How can a binder grip a surface that offers backbone hydrogen-bonding groups, greasy side chains and charges of both signs close together? That is the problem posed by this site on the protein-export chaperone SecB from Leuconostoc, where a strand runs beside a helix. The binder is a nanobody.

Target sequence: MAVINFNNYSITKANYNEVDSFVKPQDNEIHIQSKFDFKIIDNDSESKTVVLWFNVEDSDNLPFRINVEISGEFKYDKGQDHNDSGFDGFRANALAILYPYLRNVVSQLTLLSNKFPSFILPTVNMYAVVQKHDEAVGLIKEE

Starting nanobody: QVQLQESGGGLVQAGGSLRLSCAASGNTFSFGAMGWYRQAPGKEREFVAAIFGFGDTNYADSVKGRFTISRDNAKNTVYLQMNSLKPEDTAVYYCASGGRDYWGQGTQVTVSS

This is the structural model for those sequences.
Amino acid sequence: MAVINFNNYSITKANYNEVDSFVKPQDNEIHIQSKFDFKIIDNDSESKTVVLWFNVEDSDNLPFRINVEISGEFKYDKGQDHNDSGFDGFRANALAILYPYLRNVVSQLTLLSNKFPSFILPTVNMYAVVQKHDEAVGLIKEE
Amino acid sequence: QVQLQESGGGLVQAGGSLRLSCAASGNTFSFGAMGWYRQAPGKEREFVAAIFGFGDTNYADSVKGRFTISRDNAKNTVYLQMNSLKPEDTAVYYCASGGRDYWGQGTQVTVSS
């Protein structure tokens, strides 16, 4: 029995829009600024929803805009949590389970245009992401 | 890769207001939190405010109710509206992105009494 169990995911937002003013650069270098974030929704003591958000930010000569939100449903088994870490102790694991689906959705959205190569998200260290999140909310500096 | 440019700093009298801006550019994939930190002479850099990809915000206790962080996603710009400024708010203000992976050059805010 695992401490967290992934049930399924759903796509809650999937947007792709071309930018009409885009001009194909001569050197074929297209610069994309993109960001992602996550949040955790405590439905109850066992049921947790992990939400991943992804956005292509506006920039000079942007070819397209993308916005994706996906939700993953997880069950937390306190009886298997022998270190009493809580679901928060398994956030990186939950993100690592959900992230490949985000990568797939982003890839498919760009493929549907038939104008640009598939935009494939890179590998991410989710433990580092959780640490950066906690630093930004002040959790590492005590209450 | 990420280039952050702060603007809007300056000299202001106590009780006054300033609005700082931070524009990001470059080719990146990063954690979506952006924030403001500040450093007074001889002191450690301290957290001021953060805004997340979902729009959630967090503030240091010393600035709650006086400062407001916001984001214009269409312009890839984050703002810090600073009201009711005090001499102790005097510092160099830094924009940070990716949770603290990237920093701007800083903009000086000086609050005179």

All structures and binding outcomes here are computed predictions, and none comes from an assay. Residues are numbered sequentially along each chain, without an antibody numbering scheme.

In the starting model, the binder's CDR1 loop pairs with the target strand around Ser34 and Phe36. CDR2 touches both strand and helix, while CDR3 meets the helix's charges. Each round makes substitutions in the parent sequence, the best design so far, which changes only when a variant outperforms it.

Problem: Is it true that leucine in place of Gly98, in CDR3, leaves binding unaffected?

Solution: No, predicted binding drops sharply, and the parent stays. Gly98 only grazes target Lys132, and the leucine variant has no reliable docked structure. A bulky, greasy side chain may be a poor neighbour for that charge.

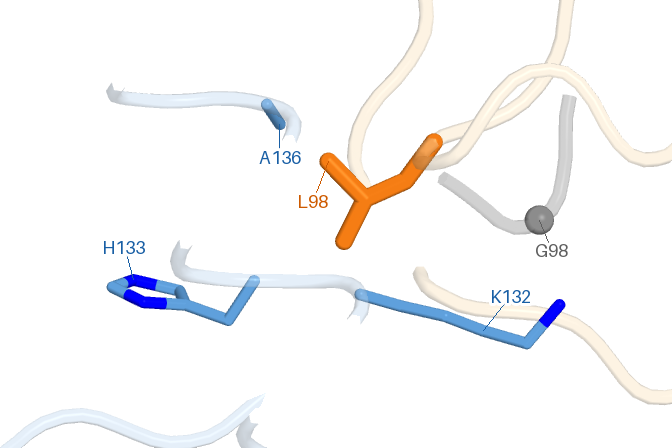
Leucine in place of Gly98 near target Lys132, His133 and Ala136, with the old side chain gray, the new one orange and target residues blue. Throughout, dashed lines are the polar contacts of just the one model drawn; the text goes by what most predictions agree on, which may be fewer bonds.

Problem: How does asparagine in place of Gly32, in CDR1, compare with the parent sequence?

Solution: It probably underperforms by a wide margin and is dropped. Gly32 makes a backbone hydrogen bond with target Phe36, whereas the variant cannot be placed with confidence. Glycine's small size or flexibility may matter for this pairing.

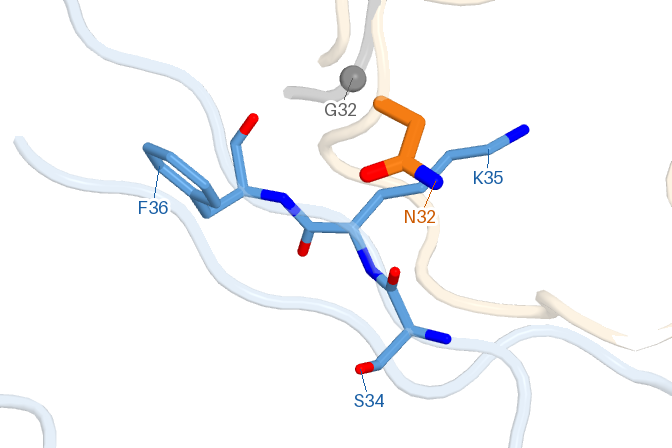
Asparagine in place of Gly32, overlaid on the parent's pose, with target Ser34, Lys35 and Phe36.

Problem: How do aspartate in place of Gly53, methionine in place of Gly98 and alanine in place of Asp101 change the interaction?

Solution: They are predicted to weaken it greatly, so none is kept. No dependable pose emerges. In CDR2, Gly53's backbone bonds to target Asp37, which could repel a new aspartate. In CDR3, alanine cannot keep Asp101's salt bridge to target Lys132, and methionine adds bulk nearby. Any of these could be responsible.

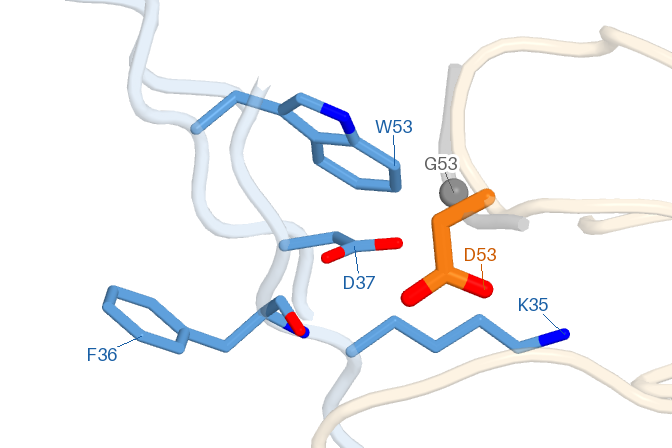
Aspartate in place of Gly53, with target Lys35, Phe36, Asp37 and Trp53.

Problem: What is the binding outcome of serine in place of Gly26, tyrosine in place of Phe52 and lysine in place of Asn58?

Solution: A large predicted reduction, leaving the parent unchanged. In the parent, Gly26's backbone bonds to target Gln33, Phe52 rests against target Asp37, His133, Ala136 and Val137, and Asn58 bonds to the backbone of that valine. The variant's placement is too uncertain to show which change matters.

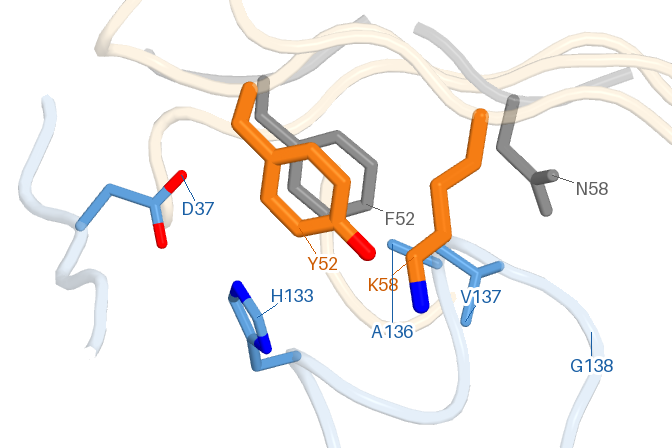
Tyrosine in place of Phe52 and lysine in place of Asn58, with target Asp37, His133, Ala136 and Val137.

Problem: Is binding unaffected by aspartate in place of Ser30, tryptophan in place of Gly98 and glutamate in place of Gly99?

Solution: No, computed binding falls steeply, and all three are discarded. Ser30 pairs through its backbone with target Ser34 and Phe36. Both glycines skim target Lys132, and Gly99 also skims target Glu135. Crowding or repulsion from Glu135 is plausible, but there is no trustworthy pose to check.

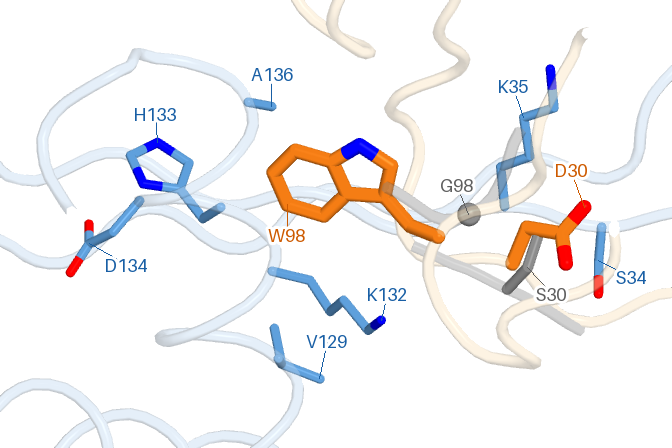
Tryptophan in place of Gly98 and aspartate in place of Ser30, with target Ser34, Lys35, Lys132 and His133.

Problem: How does methionine in place of Phe54, in CDR2, measure up against the parent?

Solution: It probably outperforms the parent, and it is carried forward. Like the phenylalanine, methionine lies against target Asp37, Phe38, Lys39, Val51 and Trp53, though it no longer reaches Glu69. Binder Asp56 gains a salt bridge to target Lys39, while binder Asp101 stops packing against target Lys132. A flexible hydrophobic chain may fit this partly charged patch more comfortably than a rigid ring.

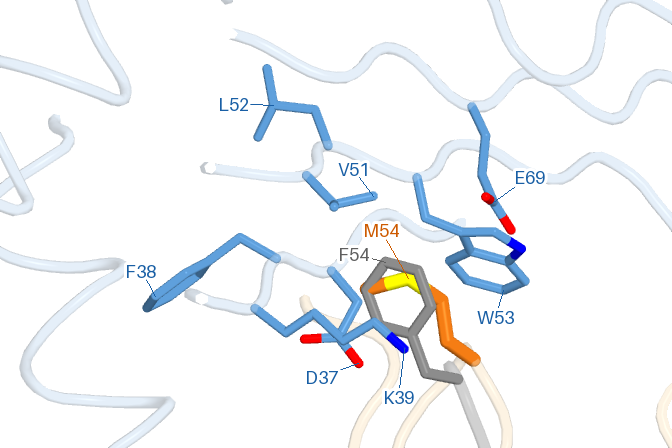
Methionine in place of Phe54, with target Asp37, Phe38, Lys39, Val51, Trp53 and Glu69.

Problem: What do histidine in place of Asn27, glutamate in place of Thr28 and aspartate in place of Gly98 do to the interaction?

Solution: They are predicted to strengthen it, and all three join the parent sequence. Position 27 trades contacts with target His31 and Ile32 for backbone bonds to target Gln33 and Ser34. Glu28 keeps its predecessor's backbone pairing with Ser34 and adds another bond to it. Asp98 forms a salt bridge with target Lys132, which leucine could not offer, although binder Phe52 slips off target Asp37. Charge pairing is an attractive explanation, but no single substitution can take the credit.

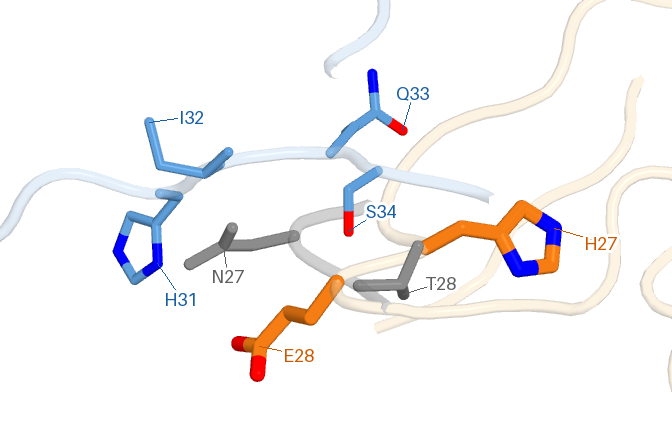
Histidine in place of Asn27 and glutamate in place of Thr28, with the old binder overlaid on the new pose beside target His31, Ile32, Gln33 and Ser34.

Problem: What happens to binding with aspartate in place of Ser30, glutamine in place of Gly32 and glutamate in place of Asp101?

Solution: A large reduction is predicted, and the parent stands. The variant finds no convincing pose. Glutamate preserves the charge facing target Lys132, so suspicion falls more on the two strand-pairing positions, especially as Gly32 has already proved sensitive on its own.

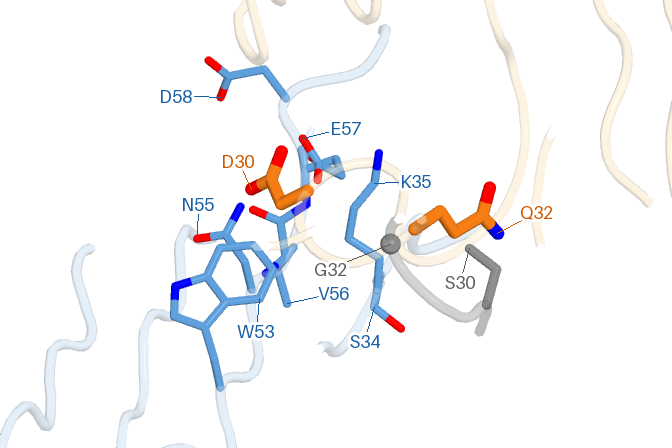
Aspartate in place of Ser30 and glutamine in place of Gly32, overlaid on the parent's pose, with target Ser34, Lys35 and Trp53.

Problem: Is it true that tryptophan in place of Gly32 makes no difference to binding?

Solution: No, modelled binding is far poorer, so glycine stays. Tryptophan keeps the backbone bond to target Phe36 and adds packing against target Lys35. However, binder Gly26 loses its bond to target Gln33, His27 its pairing with target Ser34, and Ala50 its contact with target Ala136. Making room for the ring seems to disturb the wider fit.

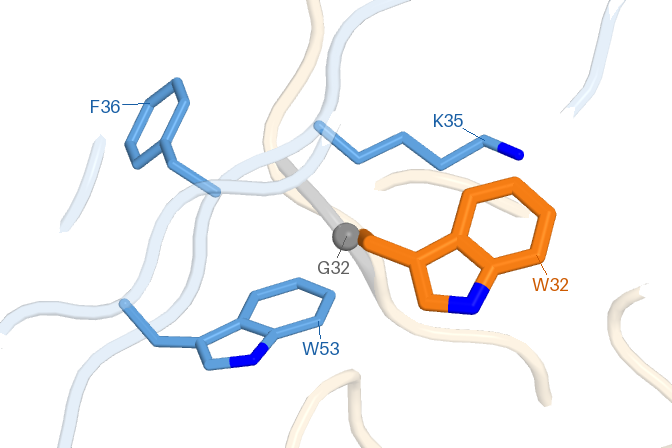
Tryptophan in place of Gly32, with target Lys35, Phe36 and Trp53.

Problem: How does a variant with glutamine in place of Ser30, tyrosine in place of Asp98 and tyrosine in place of Arg100 compare with the parent?

Solution: It probably falls far short and is set aside, with no credible docked structure. Neutral tyrosines cannot reproduce the salt bridges from Asp98 to target Lys132 or from Arg100 to target Glu135 and Glu142. That loss is a likely cost, though the change at strand-pairing Ser30 may contribute.

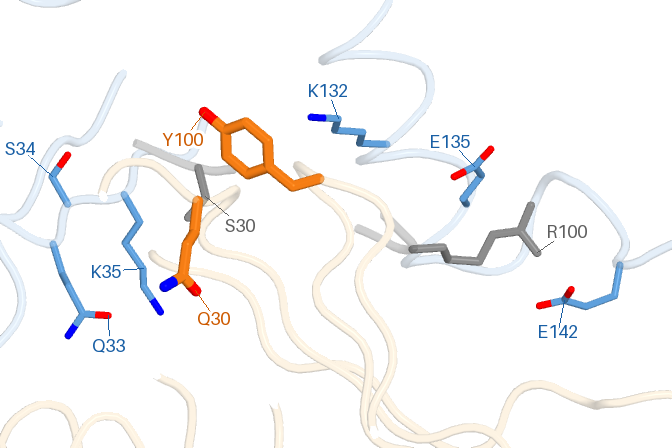
Tyrosine in place of Arg100 and glutamine in place of Ser30, overlaid on the parent's pose, with target Ser34, Lys132, Glu135 and Glu142.

Problem: How does glutamate in place of Met34, in CDR1, change the interaction?

Solution: It is predicted to weaken it greatly, and methionine remains. Met34 only brushes target Lys35. An acid might be expected to pair with that lysine, yet the variant has no reliable pose in this background. The contacts do not explain the result.

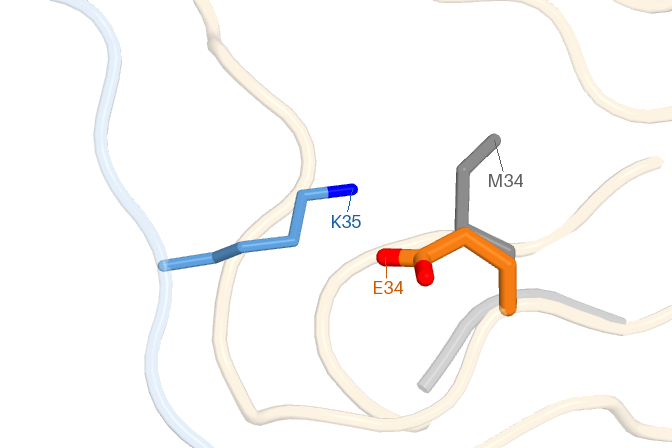
Glutamate in place of Met34, overlaid on the parent's pose, with target Lys35.

Problem: What is the binding outcome of glutamate in place of Ser30, aspartate in place of Ala50 and tyrosine in place of Met54?

Solution: A large computed reduction, so none is retained. The variant's position is unresolved. Beyond altering the paired CDR1 strand, it puts a charge where Ala50 meets nonpolar target Ala136 and returns a ring to the patch around target Phe38 and Trp53. Each could hurt.

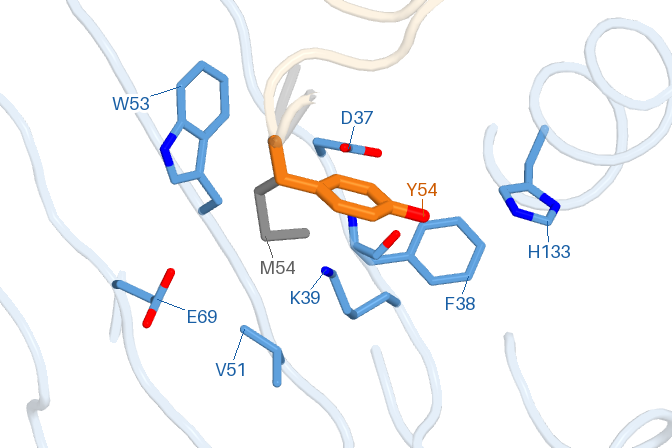
Tyrosine in place of Met54, overlaid on the parent's pose, with target Asp37, Phe38, Lys39 and Trp53.

Problem: Does proline in place of Gly32 leave binding as it is?

Solution: No, predicted binding drops heavily, and the parent is kept. The variant does not dock convincingly. Proline has no backbone NH and restricts the chain's shape, both of which probably work against pairing with target Phe36.

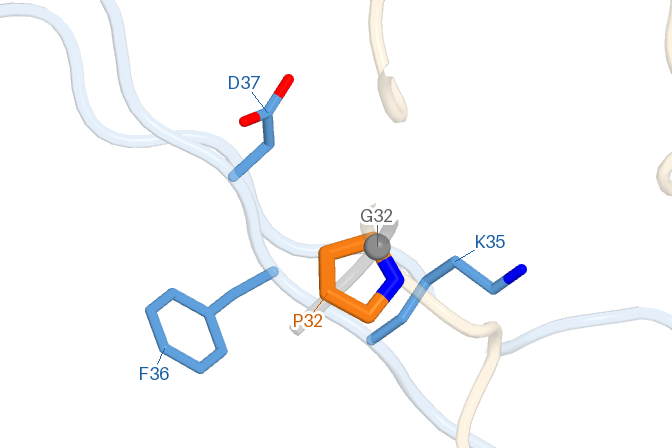
Proline in place of Gly32, overlaid on the parent's pose, with target Lys35, Phe36 and Asp37.

Problem: How does CDR2 with tyrosine in place of Phe52, glutamate in place of Asp56 and aspartate in place of Asn58 fare against the parent?

Solution: It probably does much worse and is not adopted. Tyr52 gains target Asp37 but leaves Ala136, and Glu56 loses the salt bridge to target Lys39. Asp58, lacking asparagine's hydrogen-bond donor, no longer bonds to the backbone of target Val137. Binder His27 and Met54 also lose backbone bonds. New packing between binder Phe47 and Val137 apparently cannot compensate.

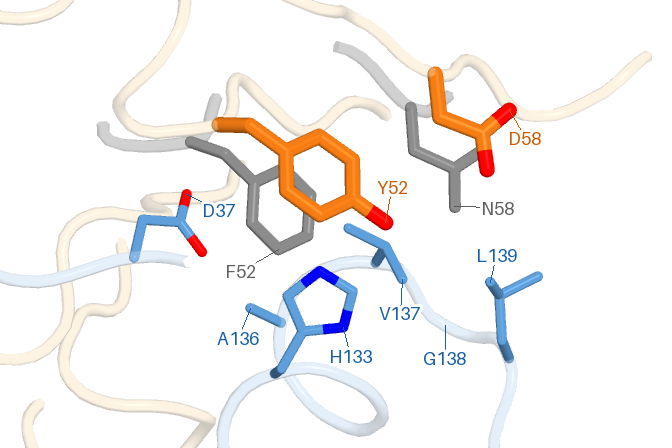
Tyrosine in place of Phe52 and aspartate in place of Asn58, with target Asp37, His133, Ala136 and Val137.

Problem: How do valine in place of Glu28, tyrosine in place of Gly32 and histidine in place of Phe52 alter the interaction?

Solution: They are expected to weaken it greatly, and the parent holds. Val28 keeps the bonds to target Ser34, while His52 loses target Ala136. Tyr32 keeps its backbone bond and leans on target Lys35 and Trp53, but binder Gly26 and His27 lose the same bonds as with tryptophan. This echo suggests that bulk at position 32 contributes. The salt bridge from binder Asp56 also disappears.

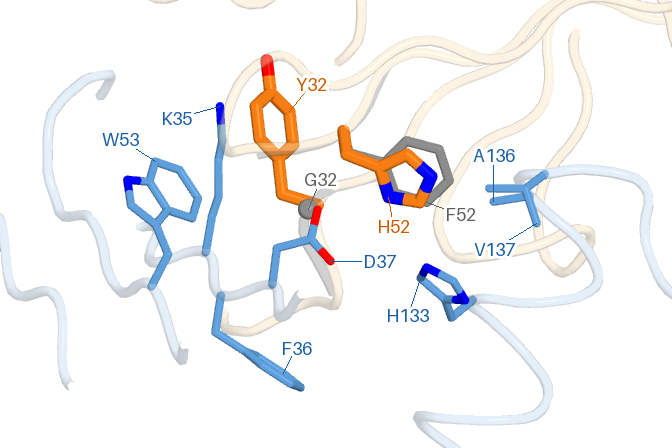
Histidine in place of Phe52 and tyrosine in place of Gly32, with target Lys35, Trp53, His133, Ala136 and Val137.

Problem: What results from asparagine in place of His27, glutamate in place of Met34 and leucine in place of Phe52?

Solution: A predicted improvement, and all three are carried forward. Asn27 retains backbone pairing with target Ser34, and Glu34 forms a salt bridge to target Lys35. Leu52 gives up target His133 but keeps nonpolar Ala136 and Val137, and binder Asn58 shifts its hydrogen bond from Val137 to Ala136. Binder Asp56 loses its salt bridge. Since Glu34 alone is predicted to be harmful, it seems to depend on its companions, perhaps because the smaller leucine lets the binder settle differently.

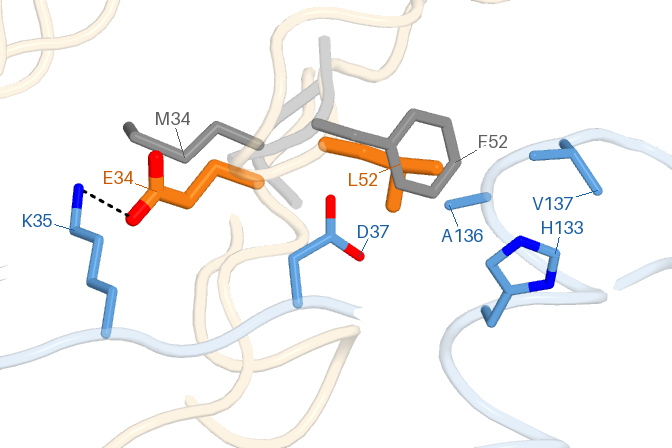
Leucine in place of Phe52 and glutamate in place of Met34, with target Lys35, His133, Ala136 and Val137.

Problem: Is binding indifferent to serine in place of Glu28, lysine in place of Asn58 and proline in place of Arg100?

Solution: No, it is predicted to fall sharply, so the parent remains. Ser28 adds a backbone bond with target Ile32, but Lys58 loses the bond to target Ala136, and Pro100 forfeits the salt bridges to target Glu135 and Glu142. Binder Phe29, Phe31 and Ala50 also shed packing contacts. A looser hold on the helix probably outweighs the added pairing.

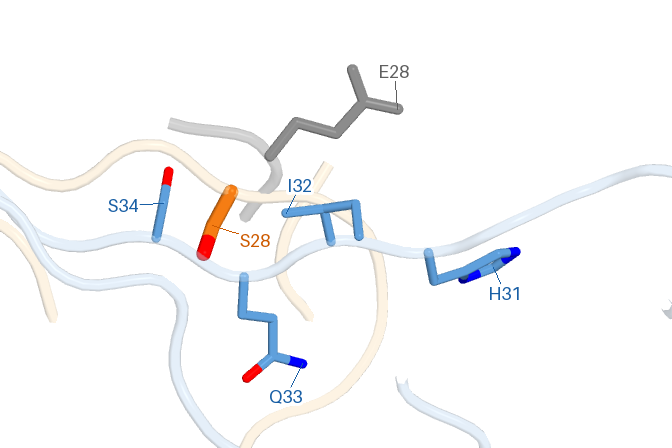
Serine in place of Glu28, with target His31, Ile32, Gln33 and Ser34.

Problem: How does glutamine in place of Gly99, in CDR3, compare with the parent sequence?

Solution: It probably underperforms by a long way and is rejected. Gly99 grazes target Lys132, while glutamine makes no consistent target contact. Binder Asn27 and Glu28 gain bonds to target Ile32, but binder Phe29 loses target Tyr99, and Phe31 loses target Asp37 and Phe38. The effect seems indirect, through a shifted pose that seats both rings less well.

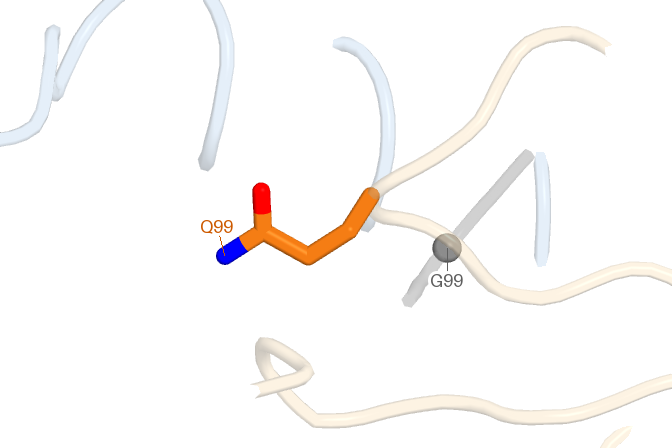
Glutamine in place of Gly99, with the old binder overlaid on the new pose and no target residue close enough to draw.

The best design overall comes from the round that introduces Leu52. It differs from the start by Glu28, Glu34, Leu52, Met54 and Asp98, with position 27 back to asparagine. Its modelled interface is confident, and its predicted binding is far better than the start's.

Final nanobody: QVQLQESGGGLVQAGGSLRLSCAASGNEFSFGAEGWYRQAPGKEREFVAAILGMGDTNYADSVKGRFTISRDNAKNTVYLQMNSLKPEDTAVYYCASDGRDYWGQGTQVTVSS

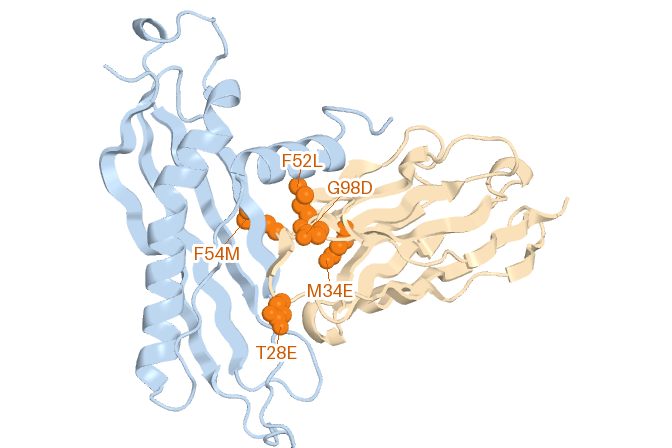
The whole final complex, with the target pale blue, the binder pale orange and side chains that differ from the start as orange spheres.

What does this target want? The predictions favor a CDR1 backbone that pairs with target Ser34 and Phe36, with glycine at binder position 32. Ser30 is safest retained, although it is never changed alone. Binder Phe29 supplies an aromatic anchor among target Phe36, Phe54, Tyr99, Leu121, Pro122 and Val124, and Phe31 supplies another between strand and helix. Neither is varied, so their importance is inferred from contacts.

In CDR2, the predictions favor flexible, hydrophobic methionine at 54. The best combination also has leucine at 52 against target Ala136 and Val137, and asparagine at 58 bonding to the helix backbone. Complementary charges complete the interface: binder Asp98 and Asp101 for target Lys132, Arg100 for target Glu135 and Glu142, and Glu34 for target Lys35, the last favored only alongside Asn27 and Leu52.

The predictions argue against replacing binder Gly32 or Gly99, putting large uncharged side chains at 98, or giving up the polar contacts of Asn58 and Arg100. An added contact is of little use when the rest of the interface loosens to accommodate it.